User: The target is a MerR family transcriptional regulator from a Deltaproteobacteria bacterium.

Target sequence: MRFYSRTEIIKLLEIDDGFVEALEREDIVAPDAPARETGEFSEQMLERVRVAYNLVHDLEVNLPGVAIIVQMREEMSGLRHRLEGLLNDLRESSTDR

Starting minibinder: DDDDEDDEEIEKQAKKAIKVMKKAGFDFDDDDVSEADAKTFLKLLKKFKEGGDKEEAQKEAEKFKKQLFKDYVKKKLKKL

Structure prediction before any mutation:
Amino acid sequence: MRFYSRTEIIKLLEIDDGFVEALEREDIVAPDAPARETGEFSEQMLERVRVAYNLVHDLEVNLPGVAIIVQMREEMSGLRHRLEGLLNDLRESSTDR
Amino acid sequence: DDDDEDDEEIEKQAKKAIKVMKKAGFDFDDDDVSEADAKTFLKLLKKFKEGGDKEEAQKEAEKFKKQLFKDYVKKKLKKL
């Protein structure tokens, strides 16, 4: 599993270091890599930064709103994946072929 | 014609709302999100710009999340 340093995130997304720090203060993003890793942030955290940046700069959402939307987005993605898995299992079990 | 212009305007608004949802990080296919749900998301975003009551905004987001998933389930069940 790949992990990213703060510097890599800033460079990849072309954003300010202060933005990542602001997200950390709001508990939207946190370093979640194991202590052995050289990076600090998982791919999930990188994606949170990307989404947060779009929400703030393209959609003018405030940081408390970013926290809510990021959480909602991830909850919906999880629910959708579980539903799609169940529907695929049912389709293969009952209507196989 | 009035019907053609109404249909074109309605489709334009729906496409704009779906684009905003995708920009907010939702990865639905265009067919998976209803026009009504996308427009409701736009109304929710206005609350997040105004800096209003956080508790009320969170309640509205939870309500939207439940409705969005309910509509998604209904749509997927019709395809069975």

Expert: All structures and binding effects here are computed predictions, however plausible, and none is measured.

User: What does the first trial, L68F+V73A in the binder, do?

Expert: It is expected to enhance affinity and becomes the best design so far. Binder position 68 still rests on target M76, and position 73 on target L83. Binder F28 and F64 now also reach M76, suggesting a fuller hydrophobic cluster around it, though neither mutation can be credited alone.

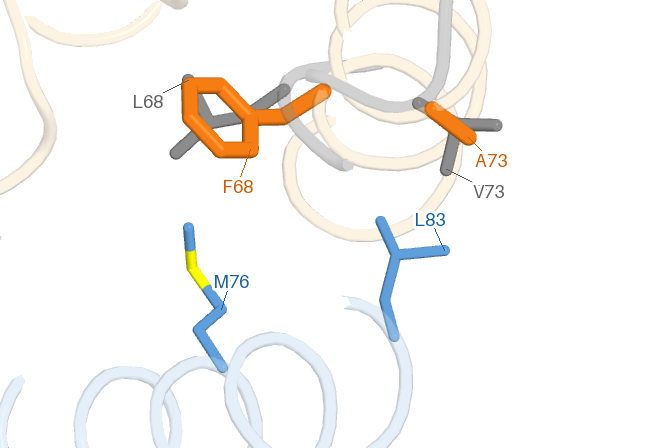
L68F+V73A is shown beside target M76 and L83, with old side chains gray, new ones orange and target residues blue. Each close-up shows one of several predicted models, with close polar atoms joined by dashes; the text follows the consensus of the predictions, so the two can differ.

User: From there, what about F48E+K49L+F64Y+F68M?

Expert: A large reduction in affinity is expected, and no reliable pose emerges. Binder F48 had been lying against target V61, G65, I68 and I69, with K49 on target E60, F64 on M72 and M76, and F68 on M76. Putting a charge into the nonpolar site at 48 is a plausible cause, but any of the four could contribute.

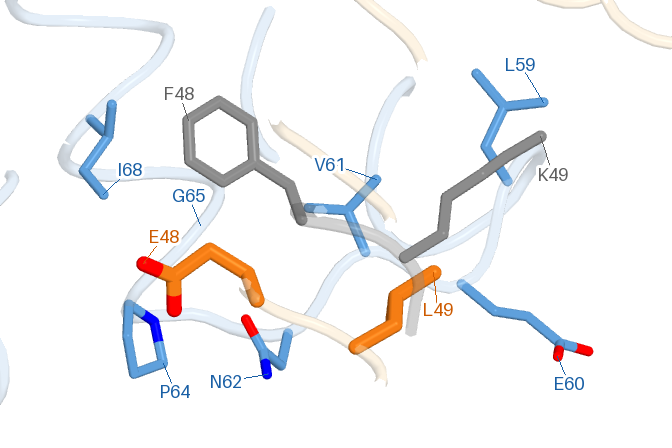
F48E+K49L is shown with target E60, V61, G65 and I68.

User: And K65Y+A73S?

Expert: Affinity is expected to stay about level, so neither is kept. Binder Y65 trades the lysine's salt bridge to target E75 for a hydrogen bond and covers M72 and L79 as well as M76. Binder S73 only grazes target L83. The gains and losses may cancel.

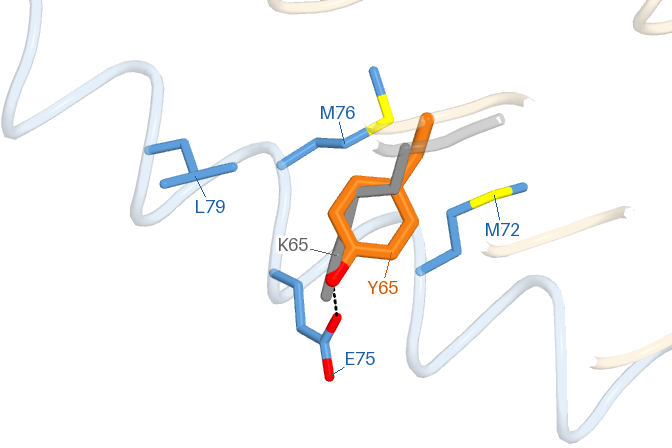
K65Y is shown among target M72, E75, M76 and L79.

User: What does F69M do alone?

Expert: It is expected to enhance affinity and is carried forward. Binder M69 meets the same target residues as the phenylalanine, M76, L79 and R80, while binder K65 regains a contact with target M72. The flexible methionine may fit this surface more comfortably than a rigid ring.

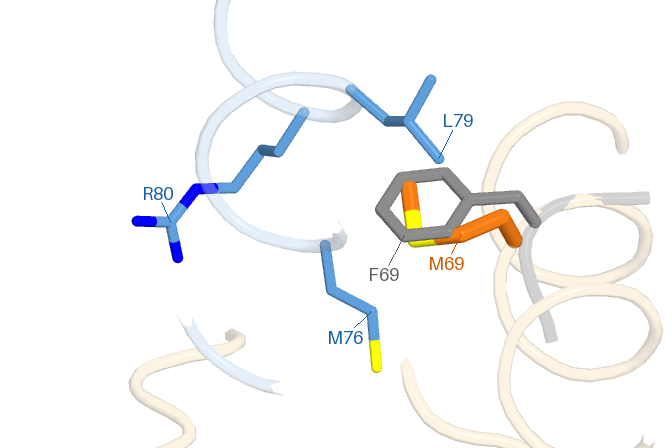
F69M is shown against target M76, L79 and R80.

User: How does Q13L+K65D+F68L+M69F fare?

Expert: This set is expected to reduce affinity sharply. Binder D65 puts a negative charge near target E75, where lysine formed a salt bridge, so repulsion may contribute. The changes at 68 and 69 also undo earlier mutations, although both positions still touch target M76. Binder position 13 has no steady contact either way.

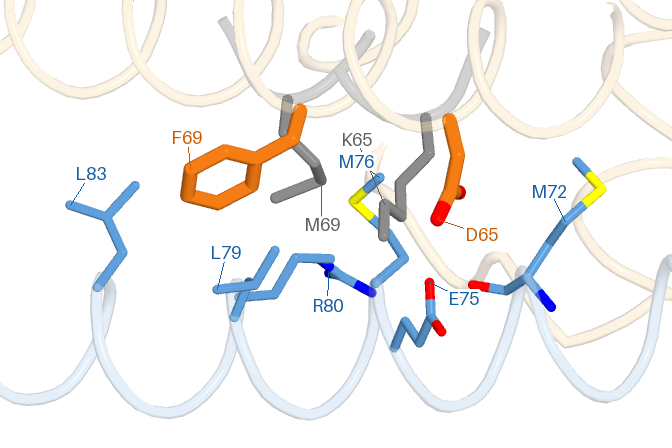
M69F+K65D is shown near target E75, M76, L79 and L83.

User: What happens with F26V+F64R?

Expert: Predicted affinity falls steeply, and the binder has no dependable placement. Binder F26 had covered target I69, M72, R73 and M76, and F64 had covered M72 and M76. Shrinking one ring and replacing the other with a charge probably strips cover from both methionines.

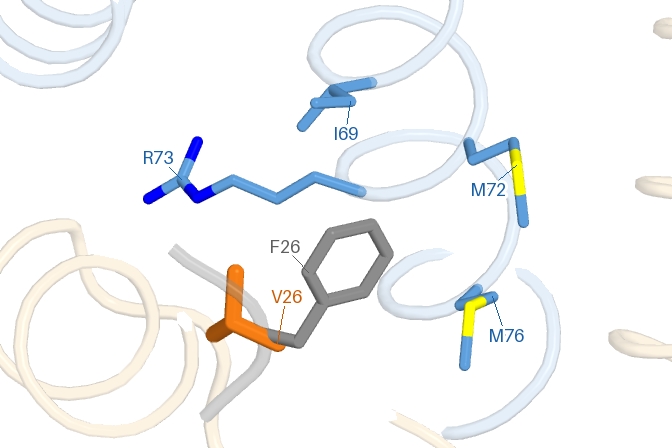
F26V is shown with target I69, M72, R73 and M76.

User: And G25W+F26Q+F28W+K65R?

Expert: These are expected to reduce affinity greatly. Binder W25 takes over the target patch that F26 held but loses the glycine's backbone hydrogen bond to target R73, while Q26 only brushes R50, N54 and R73. Binder W28 and R65 keep their predecessors' contacts. That points tentatively to the rearranged loop at 25 and 26.

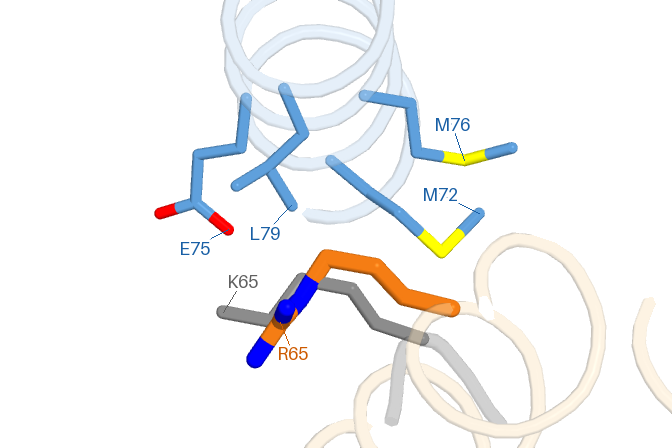
K65R is shown beside target M72, E75 and M76.

User: What about F28E by itself?

Expert: Expect a large drop in affinity. Binder E28 forms a salt bridge with target R80 but gives up the ring's packing against M76 and R80, and binder D27 loses its backbone hydrogen bond to R80. A charge pair apparently cannot replace nonpolar cover here.

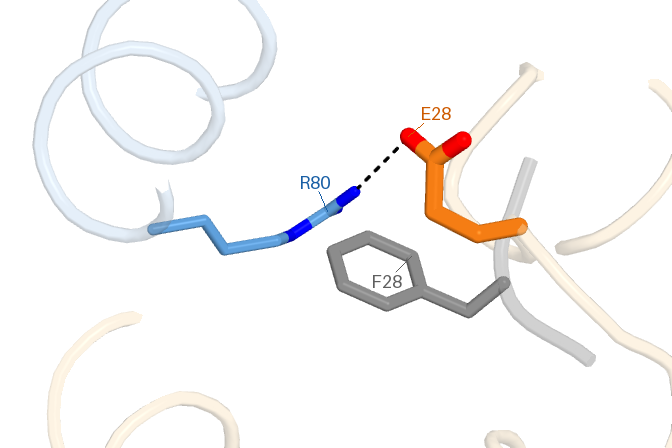
F28E is shown near target R80, with the old binder laid onto the new pose.

User: And A24E?

Expert: It too is expected to reduce affinity substantially. Binder A24 sat lightly against target V51, L55, L59 and R73. The glutamate gains a salt bridge to target R50 and a hydrogen bond to N54, while binder F48 slips off target V61. The new bonds do not explain the loss; perhaps a larger, charged residue fits poorly in this mostly hydrophobic spot.

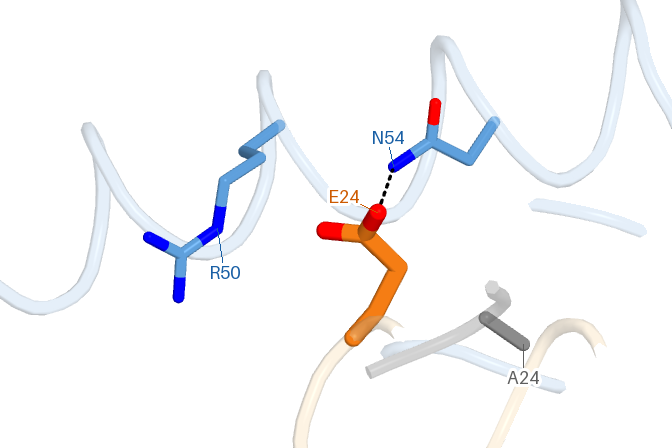
A24E is shown near target R50 and N54, with the old binder laid onto the new pose.

User: What does K65I do?

Expert: Little change in affinity is expected, and the lysine stays. Binder I65 loses the salt bridge but lies against target M72, E75 and M76. As with tyrosine, packing seems able to stand in for the charge pair.

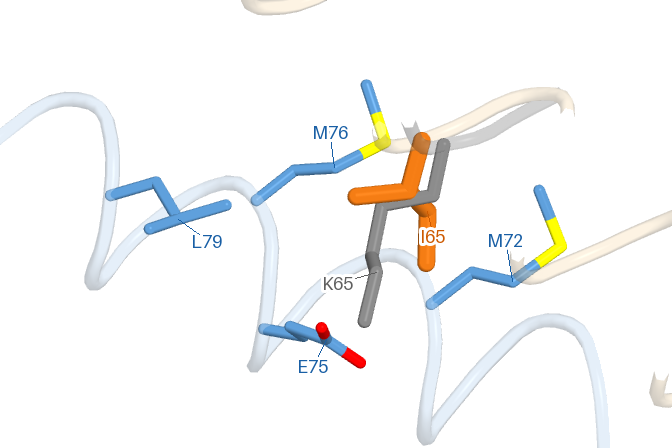
K65I is shown among target M72, E75 and M76.

User: How about A17G+L45I+K49R+K54L?

Expert: Together they are expected to enhance affinity, giving a new best design so far. Binder I45 settles onto target L59 and V61, which the leucine only skimmed. Binder R49 adds a salt bridge to target E60 and packing on L59, and binder L54 now rests on target P64. Position 17 has no steady contact. Closer packing along this stretch probably helps, but individual shares are unknown.

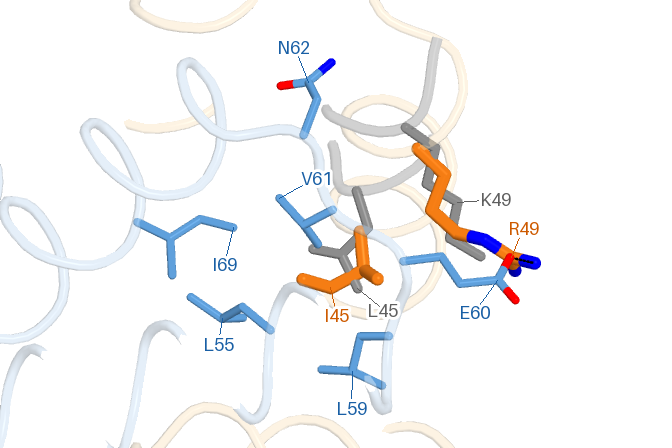
K49R+L45I is shown beside target L59, E60 and V61.

User: Building on that, what of K23N+E62D?

Expert: The prediction is essentially unchanged affinity, so the pair is dropped. Binder N23 keeps the backbone hydrogen bond to target N54 and exchanges packing on L59 for contact and a hydrogen bond with D58. Binder D62, like the glutamate, leaves a negative charge near target E75.

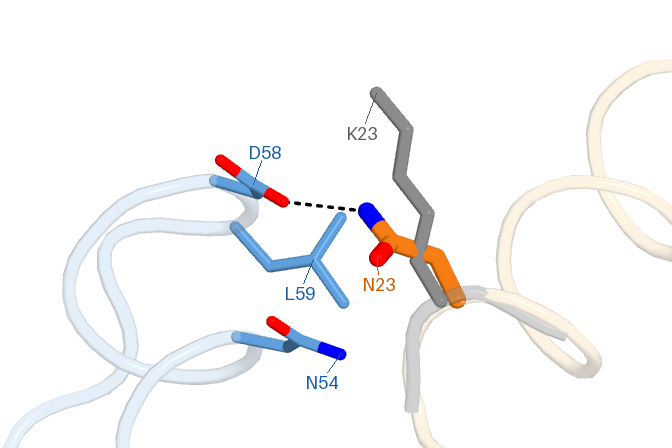
K23N is shown near target N54, D58 and L59.

User: And I45L+F48M?

Expert: Affinity is expected to hold roughly steady, and the best design so far stands. Both binder positions lose target V61, but L45 keeps L59 and reaches I69. Binder M48 retains target G65, I68 and I69 and the backbone hydrogen bonds to N62. An aromatic ring seems optional at 48.

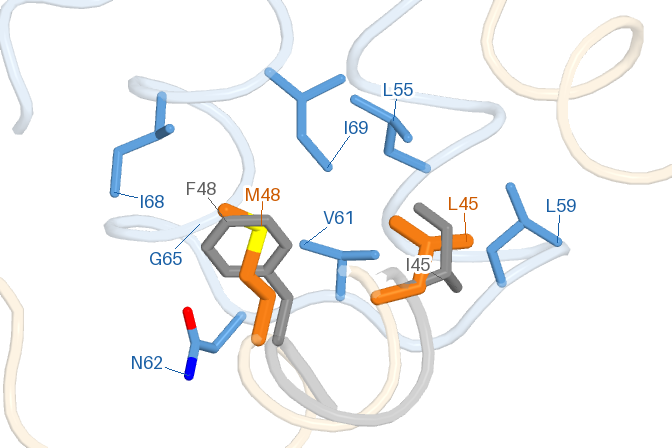
F48M+I45L is shown with target L59, V61, N62, G65, I68 and I69.

User: What comes of F26Y+F41L?

Expert: A marked reduction in affinity is expected. Binder Y26 keeps target R73 and M76 but loses I69 and M72, while binder position 41 only grazes M72 either way. The added hydroxyl may suit this nonpolar patch poorly, though F41L could also disturb the binder's own packing.

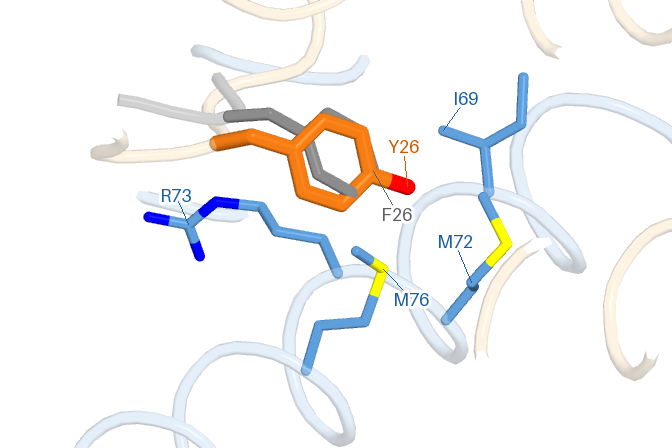
F26Y is shown against target I69, M72, R73 and M76.

User: What about I45L+L54K+F68L+M69F?

Expert: These reversions are expected to reduce affinity heavily. Binder L45 loosens from target L59 and V61, and K54 leaves P64. Binder L68 and F69 still meet target M76, but binder F64 loses it, and F26 loses target I69. Both trials containing F68L+M69F fare badly, which suggests that F68 and M69 matter without isolating them.

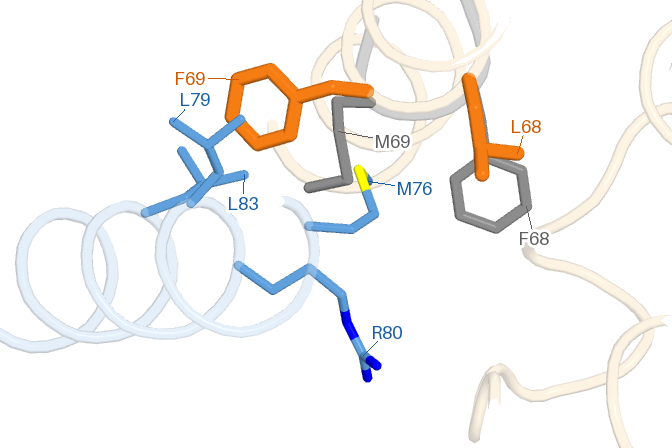
M69F+F68L is shown near target M76, L79, R80 and L83.

User: How does F48L+K65I compare?

Expert: No real shift in affinity is expected, and it is not adopted. Binder L48 keeps target V61, G65 and I69 but loses I68 and the hydrogen bonds to N62. Binder I65 again swaps a salt bridge for packing on target E75. Both positions appear to accept other hydrophobic side chains.

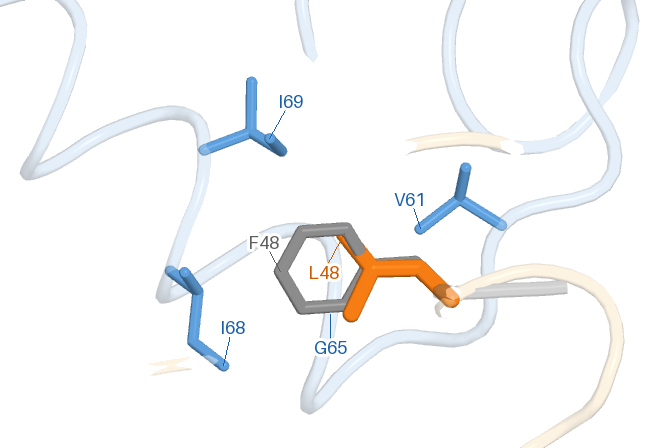
F48L is shown with target V61, G65, I68 and I69.

User: And L54V?

Expert: It is expected to leave affinity much the same, so leucine remains. The shorter binder V54 only brushes target P64 and I68, suggesting that the leucine's firmer contact with P64 contributes little alone.

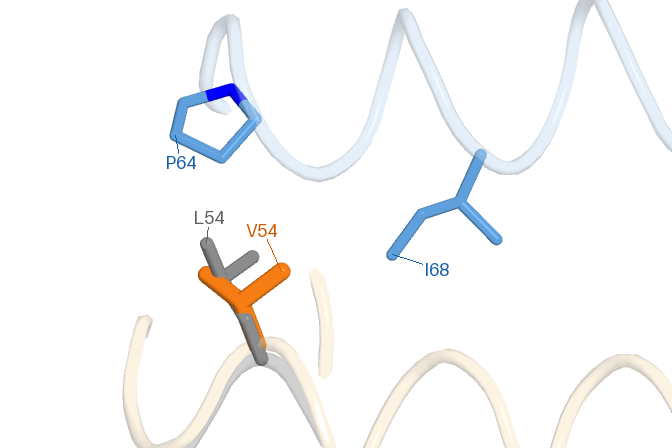
L54V is shown beside target P64 and I68.

User: Which design is best overall, and what does this target want?

Expert: The best carries A17G+L45I+K49R+K54L+L68F+F69M+V73A. It has a confidently modelled interface and is expected to enhance affinity greatly over the start.

Its sequence is: DDDDEDDEEIEKQAKKGIKVMKKAGFDFDDDDVSEADAKTFLKLIKKFREGGDLEEAQKEAEKFKKQFMKDYAKKKLKKL

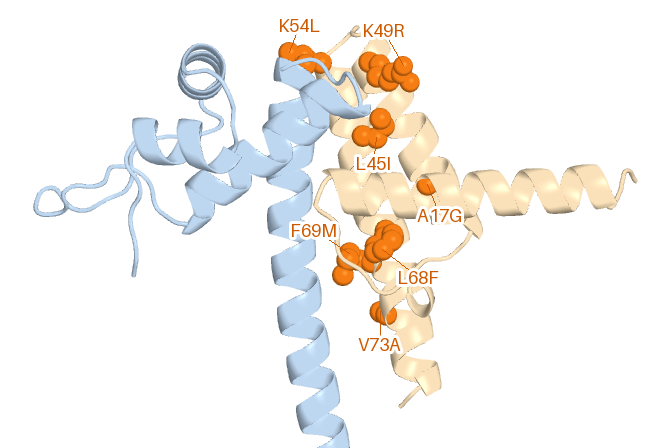
The final complex is shown with the target pale blue, the binder pale orange and side chains that differ from the start as orange spheres.

The predictions favor close hydrophobic cover of target I69, M72 and M76, supplied by phenylalanines at binder 26, 28, 64 and 68 and methionine at 69. Binder Y72, A73, K76, L77 and L80 extend the interface along target L83, L87 and L90, though most of these are untested.

Around target L59, V61 and G65, they favor nonpolar residues at binder 45 and 48, with phenylalanine, methionine or leucine acceptable at 48. The best design also pairs binder R49 with target E60 and keeps alanine at 24. Binder 65 accepts lysine, isoleucine or tyrosine, and position 54 leucine or valine.

The predictions disfavor glutamate at binder 24 or 28, even when it gains a salt bridge. On the less certain evidence of combined mutations, they also disfavor replacing F26, putting charges at 48 or 64, placing an acid at 65 beside target E75, and pairing L68 with F69.